# Editing a nanobody against a Nocardia DUF6891 protein

The surface this nanobody covered in the models joined a helix, neighbouring strands and loops, with exposed hydrophobic side chains bordered by acidic ones. It belongs to a DUF6891 domain-containing protein from Nocardia, and the sequence may represent just one domain.

Target: MDDVGVWDTRVADTDCDRLVRVFAALRGRQVAALHSAGQEMSQGLAEVDELLAGAPEFIGYCFYHRDDVERAIAGGGLYIAFGPRDPEVEETEGPAIGRIVVEELTKAGLTTSWDGTFEQRILIESFHWNQTF

Starting nanobody: QVQLQESGGGLVQAGGSLRLSCAVSGIAVSTTRNYWYRQAPGKQRELVAIIRISGSTDYADSAKGRFTISRDNTKNTVYLQMDNLKPEDTAVYYCNARYRLLAYWGQGTQVTVSS

A model of the two together, with the target as the first chain:
Amino acid sequence: MDDVGVWDTRVADTDCDRLVRVFAALRGRQVAALHSAGQEMSQGLAEVDELLAGAPEFIGYCFYHRDDVERAIAGGGLYIAFGPRDPEVEETEGPAIGRIVVEELTKAGLTTSWDGTFEQRILIESFHWNQTF
Amino acid sequence: QVQLQESGGGLVQAGGSLRLSCAVSGIAVSTTRNYWYRQAPGKQRELVAIIRISGSTDYADSAKGRFTISRDNTKNTVYLQMDNLKPEDTAVYYCNARYRLLAYWGQGTQVTVSS
């Protein structure tokens, strides 16, 4: 059914548009934010470690990998991995990085679910993936 | 993809020595924190030794002065040198490698110390 008399002339940002801005903002807060890092967690972490080795200004990182994108396309939301620069302090310093990530996601209008611990990745709920290549 | 394979276990008399090896494939041990655990029958798994990315080490009280954890980045292998072995050291020994939030386990190797 076509309700041609009710066109919304305001063009809303997509969730991907919001995420691009969030990741840029996170970099401004010293969080190395990487889009589509690796196929899965171990590859994504390797890309993070390579980036951090050349960028001492970052105190932490976040990313999603390509399997996370597939999950989002299938309607499962988008998971964001995060952590502190130093892996030896993940349990104690990781939550602070996660809070920065959630803060920027929330400011961008994305709904998140996270238990506040390093043990759980941040879920962006109902994330609509519309990026084309 | 990442695999850990322990070896070097066996039967040894009290006072003897064994060197356990944990061959790692699929990830560089230089990027991991490495652990040895052991589990005796009917008991909970307990931590024995740690070697950090920095190379610093720590040991359970029961292992201090007798066991030495080390890592050879060229062979991508973690070792546990066990000296002055006692019957209470009898257990299955497991190596563990942690790459940030990811953890990988070996299958275990049996160490039996006879009196």

Nothing was measured: the structures were predicted, and each edit's effect was computed by comparing the modelled interfaces. Numbering runs sequentially along each chain.

At the start, the binder's CDR3 residues Y99 to L102 lay across the target's M41–D49 helix and nearby loops. Binder R33 and R98 paired with target glutamates, while CDR2 leaned on target P87 and E88.

## Candidate 1: S30R

S30R in CDR1 decreased predicted affinity, so the starting design remained the running best. The serine had made no steady contact, and the variant could not be placed reliably. Arginine might seem suited to an acidic target, and the contacts did not explain the loss.

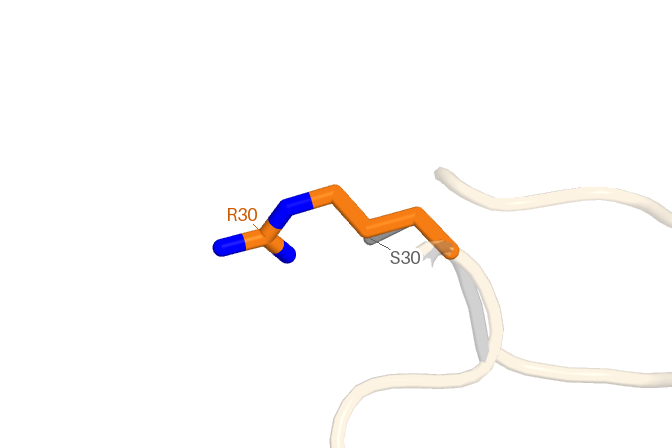
S30R laid onto the earlier pose, with the old side chain gray, the new one orange and no target residue (blue in other close-ups) near enough to draw. Each close-up shows one of several predicted models, with close polar atoms joined by dashes; the discussion ignores those that don't recur across predictions.

## Candidate 2: I53L, Y99Q and L102Q

Together, I53L, Y99Q and L102Q brought a large predicted loss and were dropped. Binder I53 had rested on target P87, and Y99 and L102 against the helix around L45. No dependable pose emerged. The glutamines may have weakened hydrophobic packing, but no edit was isolated.

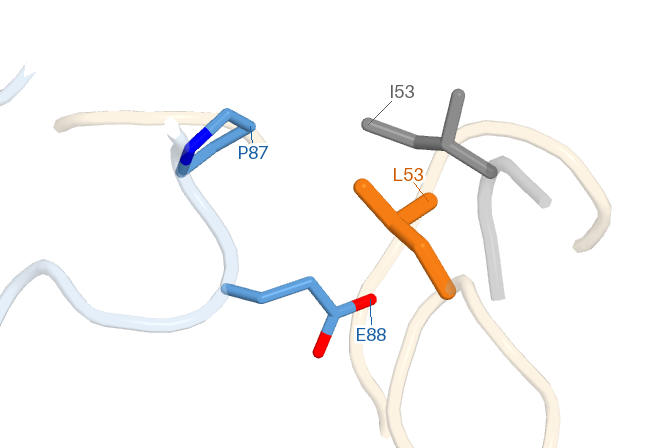
I53L with target P87 and E88.

## Candidate 3: L102F

With L102F, predicted affinity fell sharply, and the edit was discarded. The leucine had fitted against target M41, S42 and L45. The variant's placement was uncertain, but a larger, flat ring probably suited that helix face poorly despite being hydrophobic.

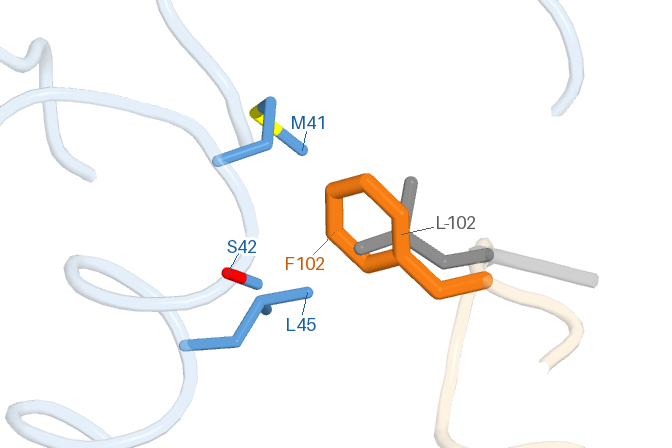
L102F with target M41, S42 and L45.

## Candidate 4: R100S

R100S gave a predicted loss and was not kept. The arginine had lain along target L45, Y61 and P87, formed a salt bridge with D49 and hydrogen-bonded to the P84 and R85 backbone. Serine lacks both the reach and the charge, which probably explains why no convincing pose remained.

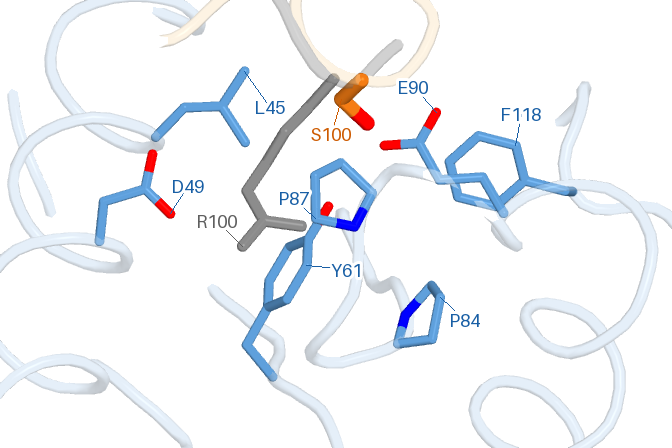
R100S laid onto the earlier pose, with target residues including D49, Y61, P84 and P87.

## Candidate 5: L102T

Predicted affinity decreased with L102T, leaving the starting design in place. The model could not settle on a pose. Threonine is shorter and more polar than leucine, and presumably covered target M41 and L45 less well.

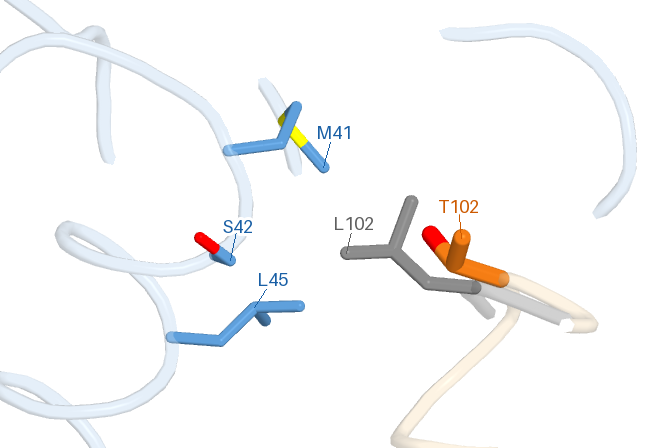
L102T laid onto the earlier pose, with target M41, S42 and L45.

## Candidate 6: S54K, Y99W and L101Y

Combining S54K, Y99W and L101Y increased predicted affinity, and this became the running best. Binder S54 had only grazed target E88, whereas K54 formed a salt bridge with D86 and a backbone hydrogen bond to E88. W99 kept the tyrosine's hydrogen bond to D49 and packed along S42, L45 and A46.

Binder L101 had touched target M41 and F118. Y101 also reached L45, Y61, A81, F82 and R121, and hydrogen-bonded to the F82 backbone. The ring appeared to fill a pocket that leucine had only entered, although the gain belonged to the edits jointly.

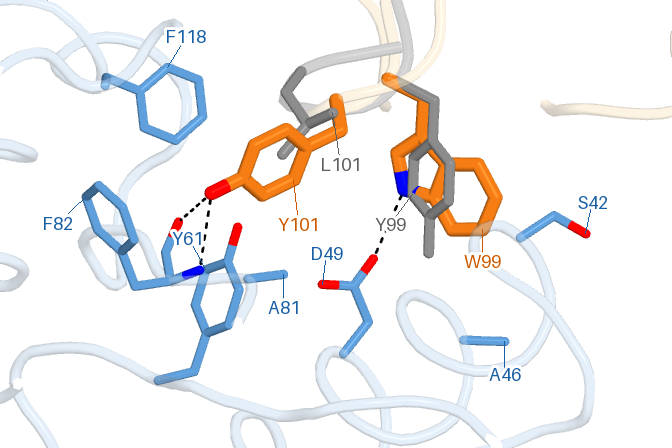
L101Y and Y99W with target residues including D49, Y61, F82 and F118.

## Candidate 7: S30R, I53L and Y101F

S30R, I53L and Y101F produced a predicted loss and were set aside. Phenylalanine lacked the hydroxyl available to bond with target F82, and leucine reshaped the side chain resting on P87 and E88. S30R had already been unfavorable alone, but without a reliable pose the cause stayed open.

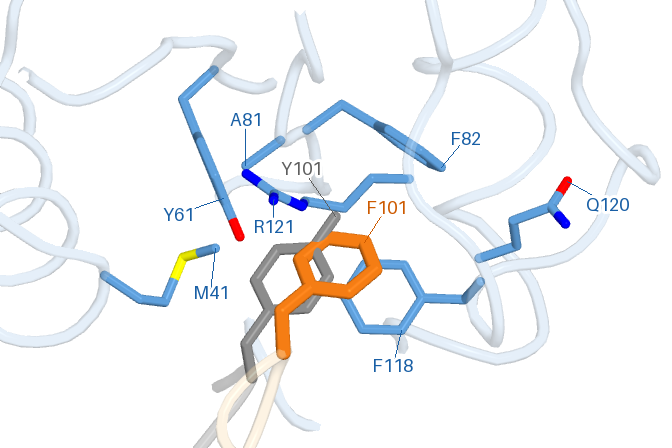
Y101F with target residues including M41, F82, F118 and R121.

## Candidate 8: R52S, I53F and L102M

Predicted affinity dropped steeply with R52S, I53F and L102M, so candidate 6 remained the running best. Binder R52 had only brushed target E88, while I53 and L102 had packed against loop and helix respectively. Reshaping those contacts may have been costly, though the pose was too uncertain to tell.

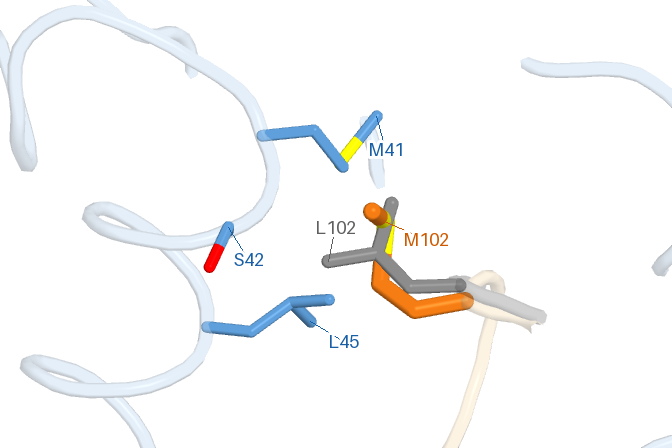
L102M with target M41, S42 and L45.

## Candidate 9: I53L, W99Y and Y101F

I53L, W99Y and Y101F yielded a predicted gain and were carried forward. The pose shifted. Binder position 53 moved from target P87 and E88 to E90 and E91, and position 99 left the helix for P87. F101 stayed against M41, A81, F82, F118 and R121 and added E119 and Q120, without the hydrogen bond to F82.

CDR1 made new contacts too: S30 hydrogen-bonded to target E88, T31 met P87 and R33 met F118. The binder's K54–D86 and R98–E90 salt bridges to the target disappeared. Candidate 7 had shared I53L and Y101F, so their value apparently depended on the residues at binder positions 30 and 99.

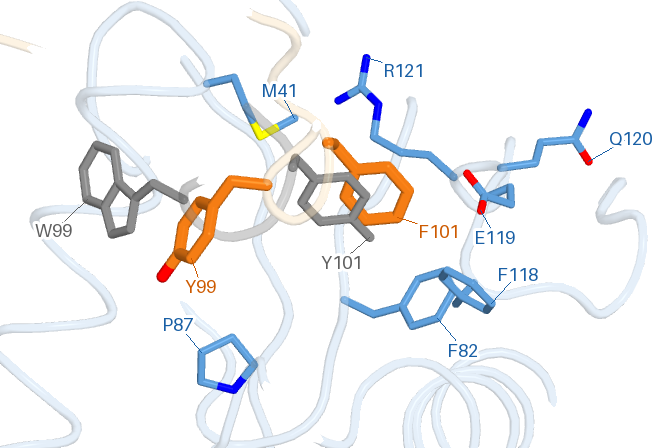
Y101F and W99Y with target residues including M41, F82, P87 and F118.

## Candidate 10: T31L, L53F and R100K

A large predicted loss followed T31L, L53F and R100K, and none was retained. All three positions had touched the target's P84–E91 stretch, and the variant had no trustworthy placement. Lysine kept the charge but not the branched guanidinium suited to bonding with the P84 and R85 backbone, one possible contributor among several.

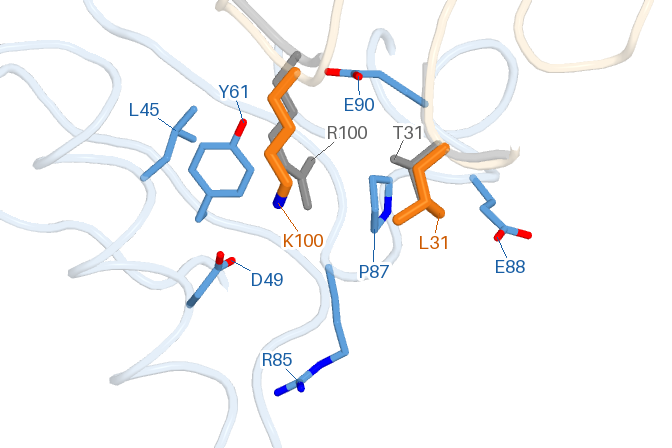
R100K and T31L laid onto the earlier pose, with target residues including Y61, R85, P87 and E88.

## Candidate 11: L102S

L102S greatly decreased predicted affinity and was rejected. The leucine had stayed on target M41, S42 and L45 through the shift, and without it the pose was unresolved. With smaller and larger replacements both unfavorable, the helix seemed to select for shape as well as hydrophobicity.

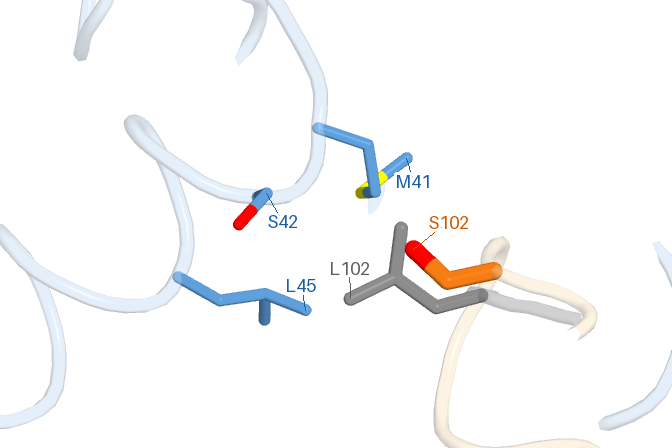
L102S laid onto the earlier pose, with target M41, S42 and L45.

## Candidate 12: Y35F, L53R and Y99F

Y35F, L53R and Y99F caused a heavy predicted loss, leaving candidate 9 as the running best. Binder Y35 had skimmed target E119, Y99 had packed on P87, and L53 on E90 and E91. Arginine beside those glutamates looked plausible, yet no credible pose formed, and its effect could not be separated from removing the two hydroxyls.

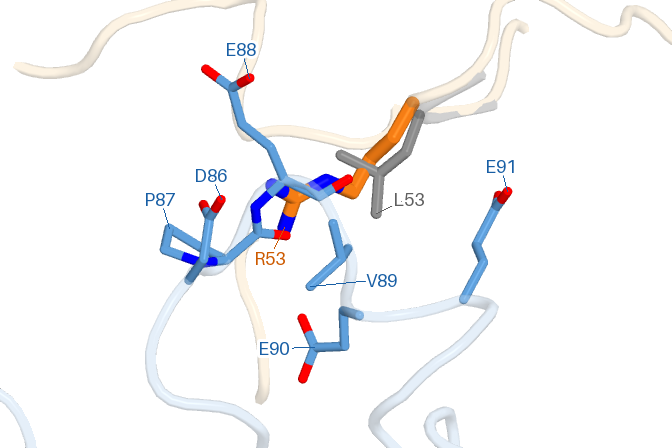
L53R laid onto the earlier pose, with target D86 through E91.

## Candidate 13: S30G

S30G lowered predicted affinity and was not adopted. Glycine gave up the serine's hydrogen bond to target E88. Binder T31 also lost P87 and L53 lost E91, although R98 gained a salt bridge with E119. The serine probably helped hold the binder against this acidic stretch.

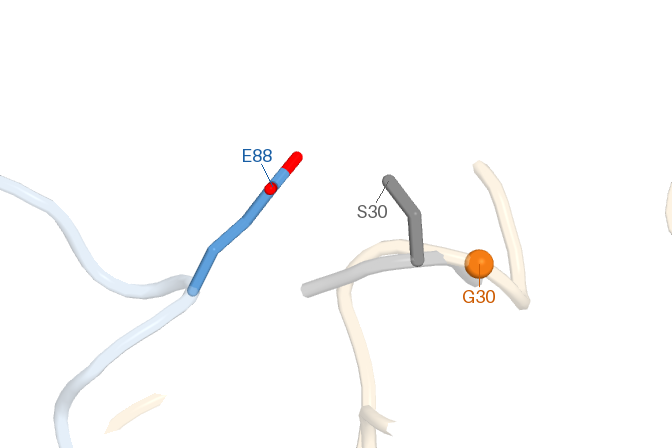
S30G with target E88.

## Candidate 14: Y99L

The predicted loss from Y99L was large, so the tyrosine stayed. Its ring had packed on target P87, and the leucine variant could not be positioned with confidence. Aromatic faces stack well on proline, which may be what leucine failed to supply.

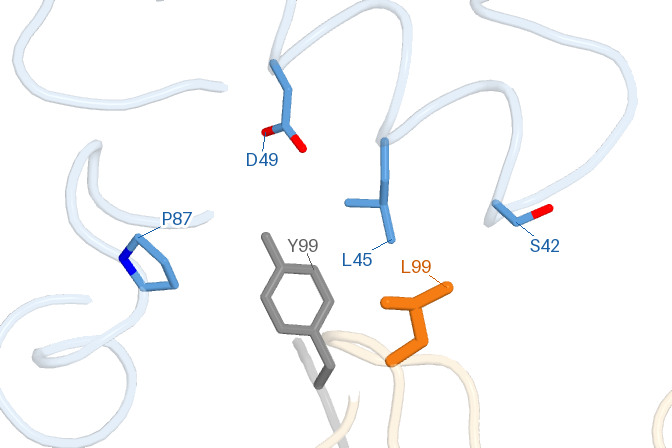
Y99L with target S42, L45, D49 and P87.

## Candidate 15: S30R, D58N and F101N

With S30R, D58N and F101N, predicted affinity decreased greatly, and the running best was unchanged. R30 lost the serine's bond to target E88, and position 58 made no steady contact before or after. N101 retained only F118 from the phenylalanine's pocket, and the pose shifted. Emptying that pocket was a likely cost, though it was not tested alone.

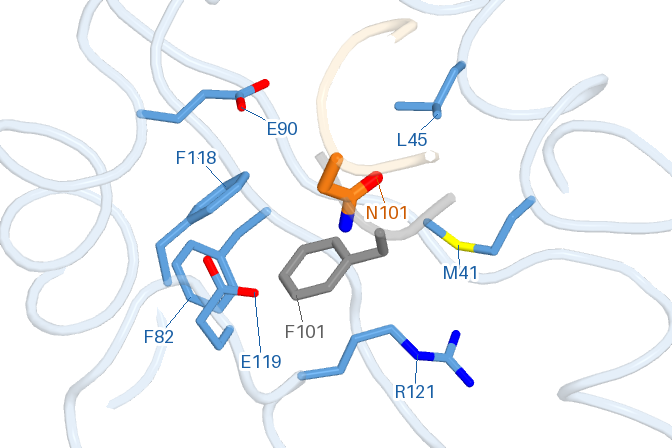
F101N with target residues including M41, F82, F118 and R121.

## Candidate 16: K54S

Restoring the original serine with K54S increased predicted affinity, and the edit was kept. Since the shift in candidate 9, the lysine had packed on target T92 without a salt bridge. S54 only grazed E91, while binder R33 exchanged its salt bridge with E119 for packing on E91. Removing a long, unpaired side chain may have eased the fit, but the contacts offered no firm explanation.

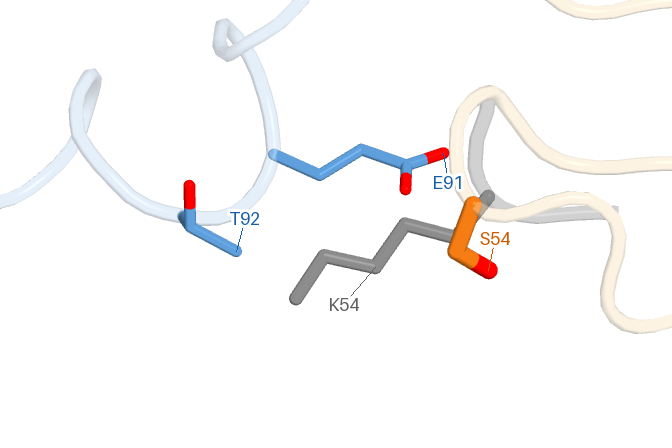
K54S with target E91 and T92.

## The final design

Candidate 16 was the best overall, with a confidently modelled interface and a large predicted gain over the start. Its only net edits were I53L and L101F.

Final nanobody: QVQLQESGGGLVQAGGSLRLSCAVSGIAVSTTRNYWYRQAPGKQRELVAIIRLSGSTDYADSAKGRFTISRDNTKNTVYLQMDNLKPEDTAVYYCNARYRFLAYWGQGTQVTVSS

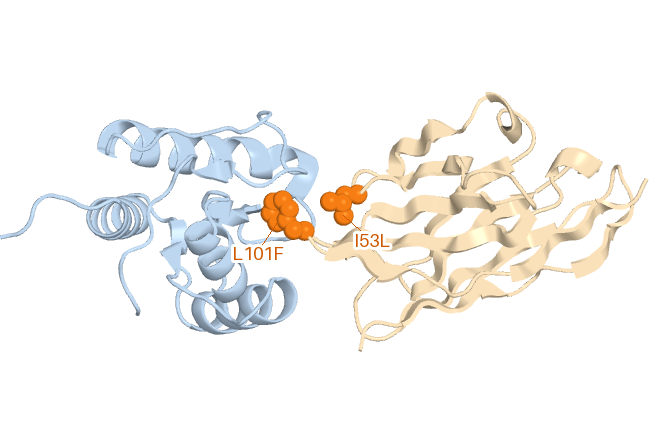
The final complex, with the target pale blue, the binder pale orange and side chains that differ from the start as orange spheres.

## What this target wants

The predictions favored an interface built on CDR3. Binder position 101 carried an aromatic ring into the pocket by target M41, A81, F82 and R121, and 102 needed leucine against M41, S42 and L45. Arginine at 100 supplied packing, hydrogen bonds to the P84 and R85 backbone and, in the final pose, a salt bridge with E90. Position 99 suited an aromatic residue, finally tyrosine on P87.

Along the target's P87–E91 stretch, the final model favored binder serine at 30, threonine at 31, arginine at 33 and leucine at 53, with serine preferred to lysine at 54. The predictions argued against replacing L102, shortening R100, removing the ring at 99 or S30's hydroxyl, and adding positive charge merely because the surface is acidic.